# Designing an antibody Fv against a DUF4625 domain-containing protein

The target is a DUF4625 domain-containing protein from a Sphingobacteriales bacterium.

Target sequence: MKPYSIAIILIAAITMAGCQKKDETPVQPNKVAFNITSPQQGQAFKKGDSILVKADISYVSQLHGYSVKITDEQTGAVVYNNEDHAHGDQFSINEYWVDTLDNNNKTLKLEIVAVIDHDGNTSEKELEIKHQP

Starting Fv (H: marks heavy-chain residues, L: light-chain residues and no prefix the target's, each numbered sequentially): VH: DVQLQESGPSLVKPSQTLSLTCSVTGDSIKNHFWSWIRKFPGNRLEYMGYVLIFNIAYYNPSLKSRISITRDTSKNQYYLDLNSVTTEDTATYYCANRDGVYWGQGTLVTVSA VL: DIVLTQSPATLSVTPGNSVSLSCRASQSVGTKLHWYQQKSHESPRLLIKAASSLFSGIPSRFSGSGSGTDFTLSINSVETEDFGMYFCQQSETKIATFGGGTKLEIK

Computed backbone of the complex, before any changes:
Amino acid sequence: MKPYSIAIILIAAITMAGCQKKDETPVQPNKVAFNITSPQQGQAFKKGDSILVKADISYVSQLHGYSVKITDEQTGAVVYNNEDHAHGDQFSINEYWVDTLDNNNKTLKLEIVAVIDHDGNTSEKELEIKHQP
Amino acid sequence: DVQLQESGPSLVKPSQTLSLTCSVTGDSIKNHFWSWIRKFPGNRLEYMGYVLIFNIAYYNPSLKSRISITRDTSKNQYYLDLNSVTTEDTATYYCANRDGVYWGQGTLVTVSA
Amino acid sequence: DIVLTQSPATLSVTPGNSVSLSCRASQSVGTKLHWYQQKSHESPRLLIKAASSLFSGIPSRFSGSGSGTDFTLSINSVETEDFGMYFCQQSETKIATFGGGTKLEIK
Repeated sequence: MKPYSIAIILIAAITMAGCQKKDETPVQPNKVAFNITSPQQGQAFKKGDSILVKADISYVSQLHGYSVKITDEQTGAVVYNNEDHAHGDQFSINEYWVDTLDNNNKTLKLEIVAVIDHDGNTSEKELEIKHQP
Repeated sequence: DVQLQESGPSLVKPSQTLSLTCSVTGDSIKNHFWSWIRKFPGNRLEYMGYVLIFNIAYYNPSLKSRISITRDTSKNQYYLDLNSVTTEDTATYYCANRDGVYWGQGTLVTVSA
Repeated sequence: DIVLTQSPATLSVTPGNSVSLSCRASQSVGTKLHWYQQKSHESPRLLIKAASSLFSGIPSRFSGSGSGTDFTLSINSVETEDFGMYFCQQSETKIATFGGGTKLEIK
């Protein structure tokens, strides 16, 4: 994986911010690749389980950040949320949430947002997971 | 208990900027993406746009150059600015999370000379 | 833009009877179609999410069905508190659109 080499480039880009060329590649949100290795679509979890979120995110040019959110679809409650900066044409997400929900069946939505630029361009990927007694 | 409260002027003159604040209590503003929706006389609803992480926002094309939606996580608030208003912007303005679960009570804004 | 057409515009019903409200999309929205109720002087209230999922706290007399372009909200045994406006909303596009609404009123 190459996120560290791009993190190095970003550090250099920060020091050269006044001279850095803008990315002139047309914005192509459909070229963001979300390789989500965990959780799987429809995967079920129980109270006390660690819900591991692992994904490799890549794009044809520079990415700038991401968010990971898990929502209870019946209540709208957000049970996990994280956002952070990311740099380079690829990076990895490796996070987890310990399931604290009650013993009722729930449908949860995982949403990952990748930030393409700060002009309002993002790409999103969703999947459904389950919470079961 | 998540609660949303709109605040701002109830009367705005044509050509001015309409500025509204949504104050959120009971949850961190970072946990949701946040919308402004308005209801015109005659019960027509219009989705104006929403703001998400890093103050990135998506706007209804019908409003594109006139609208700005921003959030301030330190104040747990988000905002609507609508420039160059006309009488056709008279509506009840709602703040809501993007999923449509939490809504403010709405604030009527009248645009008139 | 995805246009949502709701019919009928007004539906008169005697309490205790059942009704169905229609929402038709100008192009497919999959199951990303949501139903709201709005009573006089109130904010919209989410009833049905994703075409058929009853939202928490909503009475079981409400149900939703459909996918693609044709969607139905059903109310079994309408109660007096159910009178008001009903809106569908699609979330297939980043900027949502709403239907024109159906007014449910007492016959």

All structures and outcomes here are computed predictions, and real binding may differ.

## The heavy-chain loops and the light-chain edge

What happens with H:N31S and H:Y58K together? In CDR-H1, H:N31 rests against V78. In CDR-H2, H:Y58 lies on G120 and hydrogen-bonds to its backbone and to T122.

The pair is expected to enhance affinity and becomes the baseline, the design on which further replacements are made. H:S31 makes a backbone hydrogen bond to K69, while H:K58 keeps bonds to G120 and T122. A flexible lysine may suit this acidic loop, though neither replacement is tested alone.

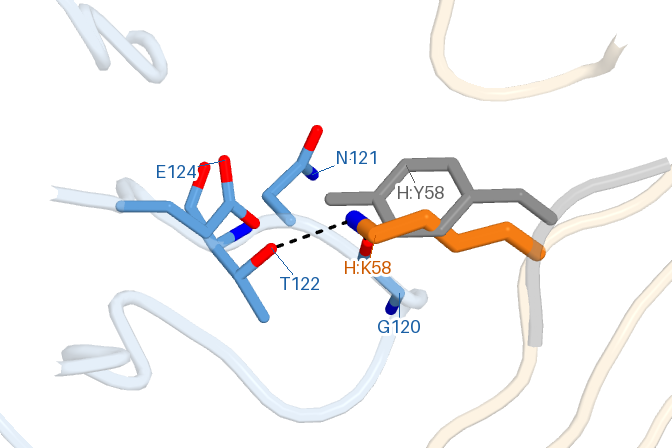
H:Y58K beside G120, N121, T122 and E124, with the old side chain gray, the new one orange and target residues blue. Only one of the repeated predictions is pictured each time, with dashes for its possible hydrogen bonds; the description keeps to bonds found in a majority of the models.

How does the baseline respond to H:I53D with L:S56Y? H:I53 nestles among Y66, S67, E83 and V115. L:S56, in CDR-L2, touches T75 and shares a backbone hydrogen bond with Q74.

This design is expected to reduce affinity sharply, and its position on the target cannot be reliably modelled. Aspartate would put a negative charge beside E83 and remove a hydrophobic contact, a plausible cause, although the bulky tyrosine may contribute.

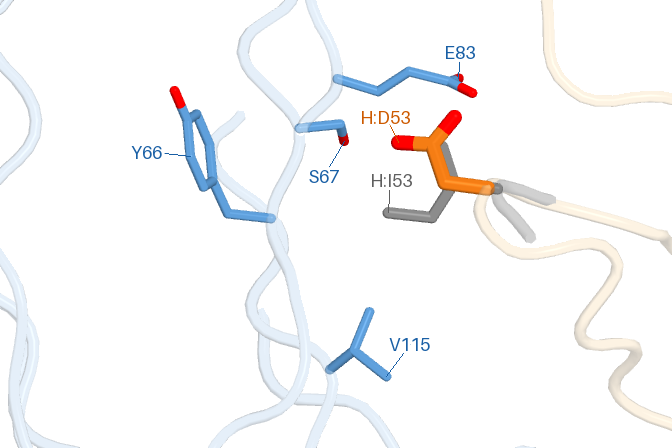
H:I53D, overlaid on the baseline's pose, with Y66, S67, E83 and V115.

What about combining H:K30S, H:A57S, H:Y102L and L:K49M? H:K30 makes backbone hydrogen bonds to K69 and N81. The others only graze the target: H:A57 at D119 and G120, H:Y102 at T75 to A77, and framework residue L:K49 at E73.

Together they are expected to reduce affinity greatly. H:S30 keeps the N81 bond and touches E83 but loses K69, H:L102 has no lasting contact, and the other two remain marginal. Removing two lysines near an acidic surface may hurt, but no single cause can be assigned.

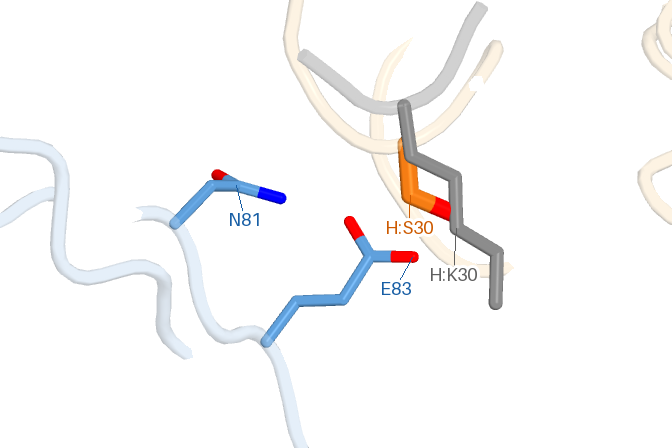
H:K30S with N81 and E83.

What follows from L:F55N and L:S56Q? L:F55 lies against Q74 and T75, next to the backbone bond between L:S56 and Q74.

A large reduction in affinity is expected. L:N55 has no persistent contact, and L:Q56 only brushes the loop. The light chain probably needs the aromatic ring, the small serine or both to hold this edge.

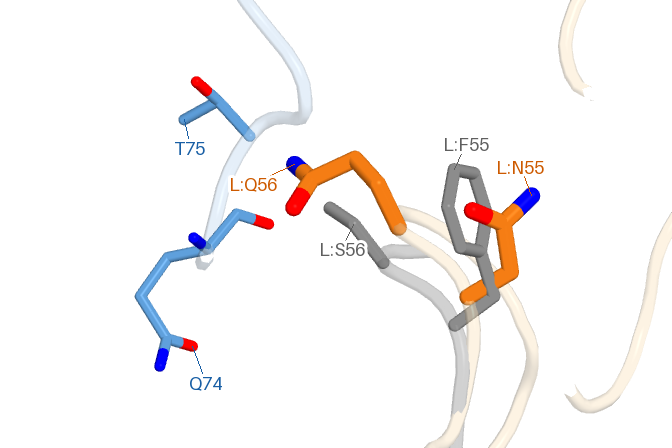
L:F55N and L:S56Q near Q74 and T75, with the old binder overlaid on the new pose.

## The central strands and their borders

Does H:I53L alone make a difference? The isoleucine contacts Y66, S67, E83 and V115.

Expected affinity is about the same, so the baseline stands. Leucine touches the same residues, suggesting that this patch accepts either branching pattern in a hydrophobic side chain of this size.

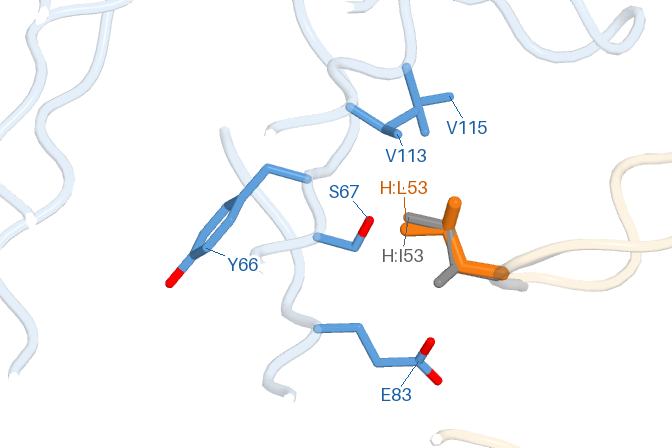
H:I53L among Y66, S67, E83, V113 and V115.

How do H:S31D and H:L52F fare? H:S31 has its backbone bond to K69, and H:L52 sits just within reach of V113 and T122.

The pair is expected to reduce affinity substantially. H:D31 touches V78 and bonds to N81, and H:F52 presses on V113. However, H:F33 loses K69, H:I53 loses S67 and H:K58 loses its bond to G120. The larger ring may displace its neighbours, so that new contacts come at the expense of existing ones.

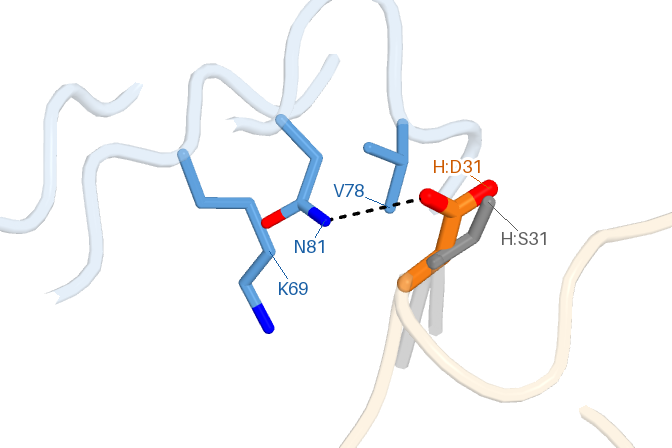
H:S31D with K69, V78 and N81.

What do H:I53L, H:G100L, H:V101I and L:K94Q do together? H:I53 occupies the patch around Y66 and V115. In CDR-H3, H:G100 makes no regular contact and H:V101 touches G76. In CDR-L3, L:K94 bonds to T122 and forms a salt bridge with E124.

This combination is expected to enhance affinity, and all four replacements enter the baseline. H:L53 trades S67 for G65, H:L100 stays off the target, and H:I101 skims T75 and G76. L:Q94 gives up the salt bridge but keeps a bond to T122, adds bonds to the G120 and T122 backbones and rests on N121. Its amide, able to donate and accept hydrogen bonds, is a plausible source of the gain, but its effect is not isolated.

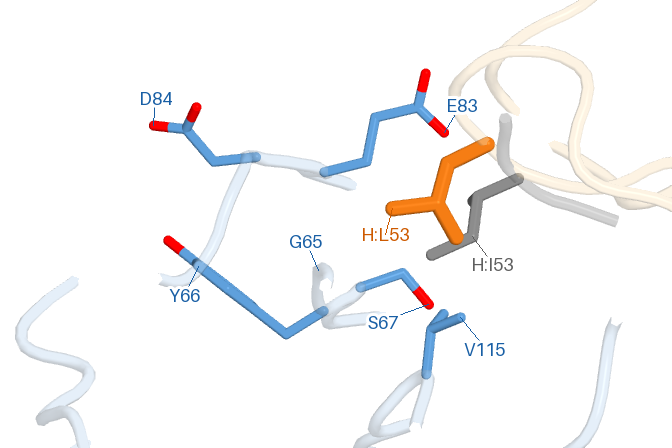
H:I53L with G65, Y66, S67, E83, D84 and V115.

## CDR-H1 beside V78

What is the effect of H:H32Q, where the histidine leans on V78?

No appreciable change in affinity is expected, and the baseline keeps histidine. Glutamine retains V78 and bonds to the G76 backbone, while H:S31 loses its bond to N81. Such gains and losses may cancel.

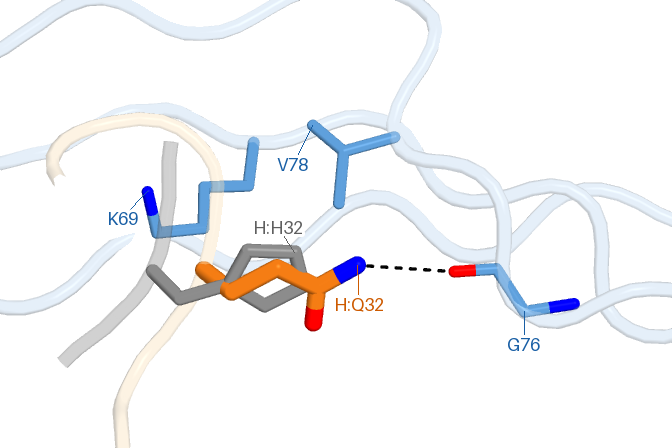
H:H32Q near K69, G76 and V78.

And H:S31D on its own? In this baseline, the serine hydrogen-bonds to N81.

Affinity is expected to hold steady, and serine stays. H:D31 makes a backbone bond to K69 instead. This tolerance points toward H:L52F as the cause of the earlier loss, although the baseline has since changed.

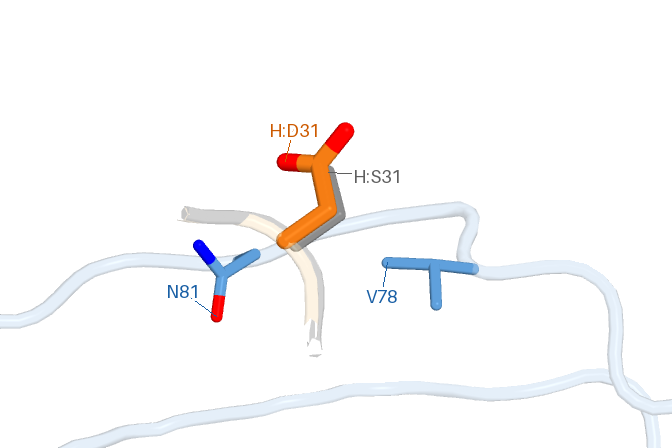
H:S31D beside V78 and N81.

## Around H64, V115 and the neighbouring loops

What does H:I56F do in CDR-H2, where the isoleucine touches only V115?

It is expected to enhance affinity and joins the baseline. Phenylalanine keeps V115 and also reaches H64 and H118. Its broad ring probably covers histidine surfaces that isoleucine cannot span, and here the gain belongs to a single replacement.

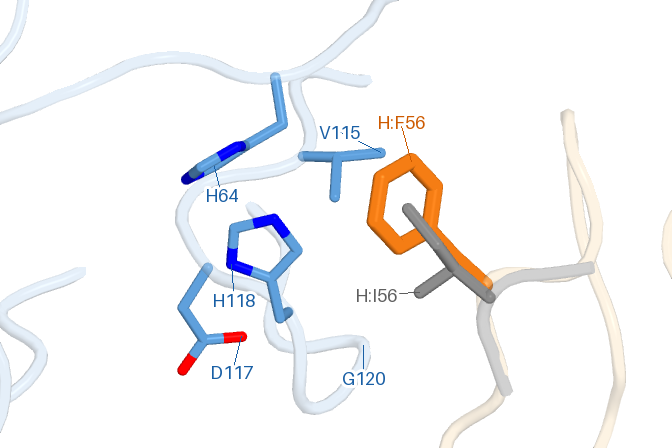
H:I56F with H64, V115, D117, H118 and G120.

How does H:H32Q behave with H:F56 in place? The histidine still rests on V78.

Expected affinity is again essentially unchanged, and the replacement is left out. Glutamine now only grazes K69, G76 and V78, and H:S31 loses its bonds to K69 and N81. The contacts do not explain why this costs so little.

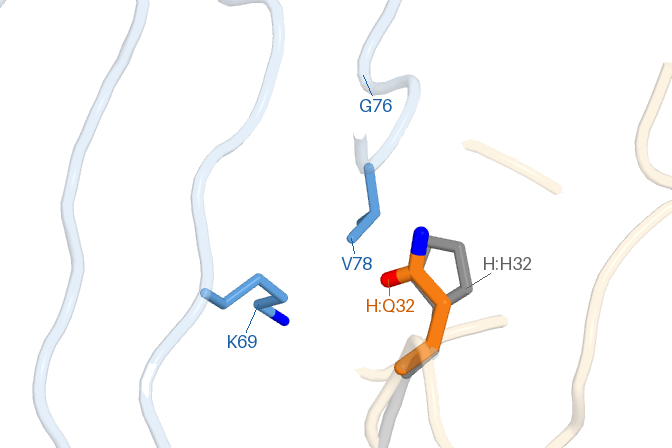
H:H32Q alongside K69, G76 and V78.

What comes of H:L53I with L:Q94R? H:L53 contacts G65, Y66, E83 and V115, while L:Q94 grips the stretch from G120 to T122.

These replacements are expected to reduce affinity. H:I53 keeps the same partners, but L:R94 exchanges the hydrogen-bond network for a salt bridge with E124, and CDR-L2 loses contacts with Q74. Since isoleucine and leucine were interchangeable earlier, arginine is the likelier cause.

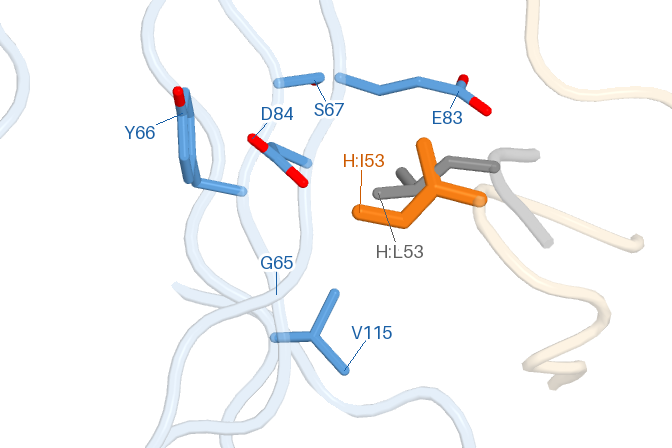
H:L53I among G65, Y66, S67, E83, D84 and V115.

What results from H:K30L, H:S31R, H:Y50F and H:F56L? H:K30 touches E83, and H:S31 contacts K69, V78 and N81. H:Y50 just reaches T122, and H:F56 spans H64, V115 and H118.

Affinity is expected to fall steeply. H:L30 makes a backbone bond to N81, H:R31 lies on V78 and N81 and bonds to the V78 backbone, and H:F50 has no stable contact. H:L56 retains only H118. Losing the ring that helped earlier probably matters, though any of the four replacements could contribute.

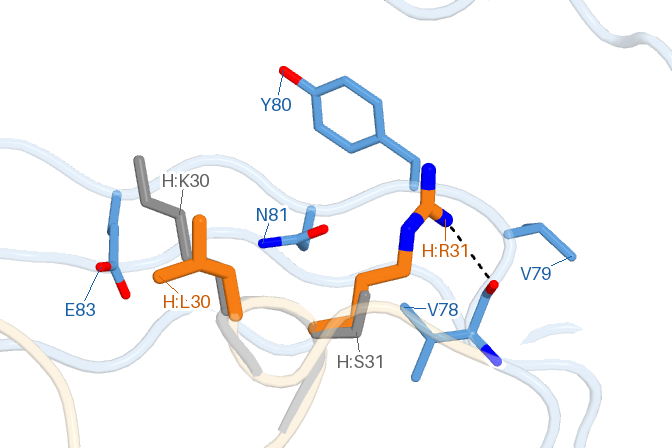
H:S31R and H:K30L along V78, V79, Y80, N81 and E83.

Does H:F54Y change anything, given that this CDR-H2 ring lies on D84 and H85?

Expected affinity barely moves, so phenylalanine remains. Tyrosine touches the same residues, and its hydroxyl apparently finds no useful partner.

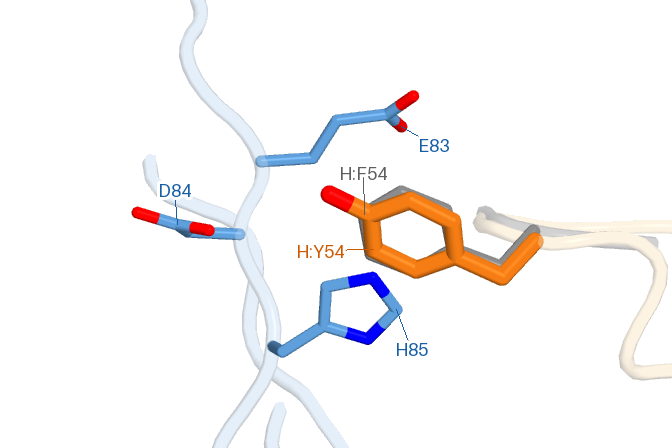
H:F54Y with E83, D84 and H85.

## What the target favors

The best design carries H:N31S, H:I53L, H:I56F, H:Y58K, H:G100L, H:V101I and L:K94Q. Its interface is confidently modelled, and it is expected to enhance affinity greatly over the starting Fv.

Best design: VH: DVQLQESGPSLVKPSQTLSLTCSVTGDSIKSHFWSWIRKFPGNRLEYMGYVLLFNFAKYNPSLKSRISITRDTSKNQYYLDLNSVTTEDTATYYCANRDLIYWGQGTLVTVSA VL: DIVLTQSPATLSVTPGNSVSLSCRASQSVGTKLHWYQQKSHESPRLLIKAASSLFSGIPSRFSGSGSGTDFTLSINSVETEDFGMYFCQQSETQIATFGGGTKLEIK

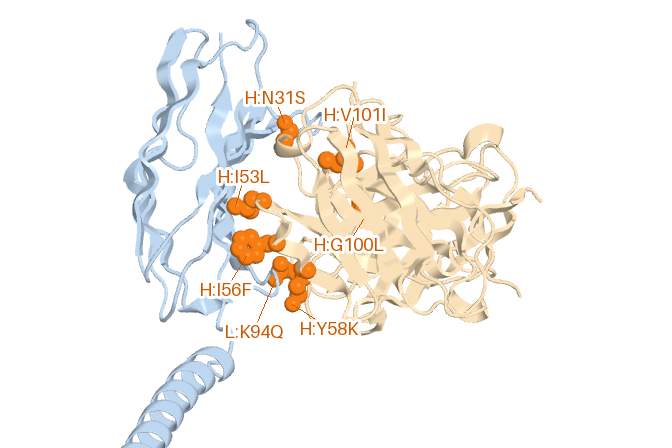
The whole final complex, with the target pale blue, the binder pale orange and side chains that differ from the start as orange spheres.

The predictions favor a hydrophobic CDR-H2: leucine or isoleucine at H:53 against Y66 and V115, phenylalanine or tyrosine at H:54 against D84 and H85, and phenylalanine at H:56 across H64, V115 and H118. Around this centre, they favor polar partners for G120 to T122, supplied by H:K58 and L:Q94, and keeping L:F55 and L:S56 against Q74 and T75. H:F33 covers S67 and V113, H:R71 pairs with E83, and H:R98 pairs with E111 and E124, though these three were never varied. CDR-H1 allows some choice, with serine or aspartate at H:31 and histidine or glutamine at H:32.

The predictions argue against a negative charge at H:53, extra bulk at H:52, a smaller side chain at H:56, arginine at L:94, changing L:55 and L:56 together, and removing the lysine at H:30. These cautions come from combined replacements, so each individual cause remains an inference.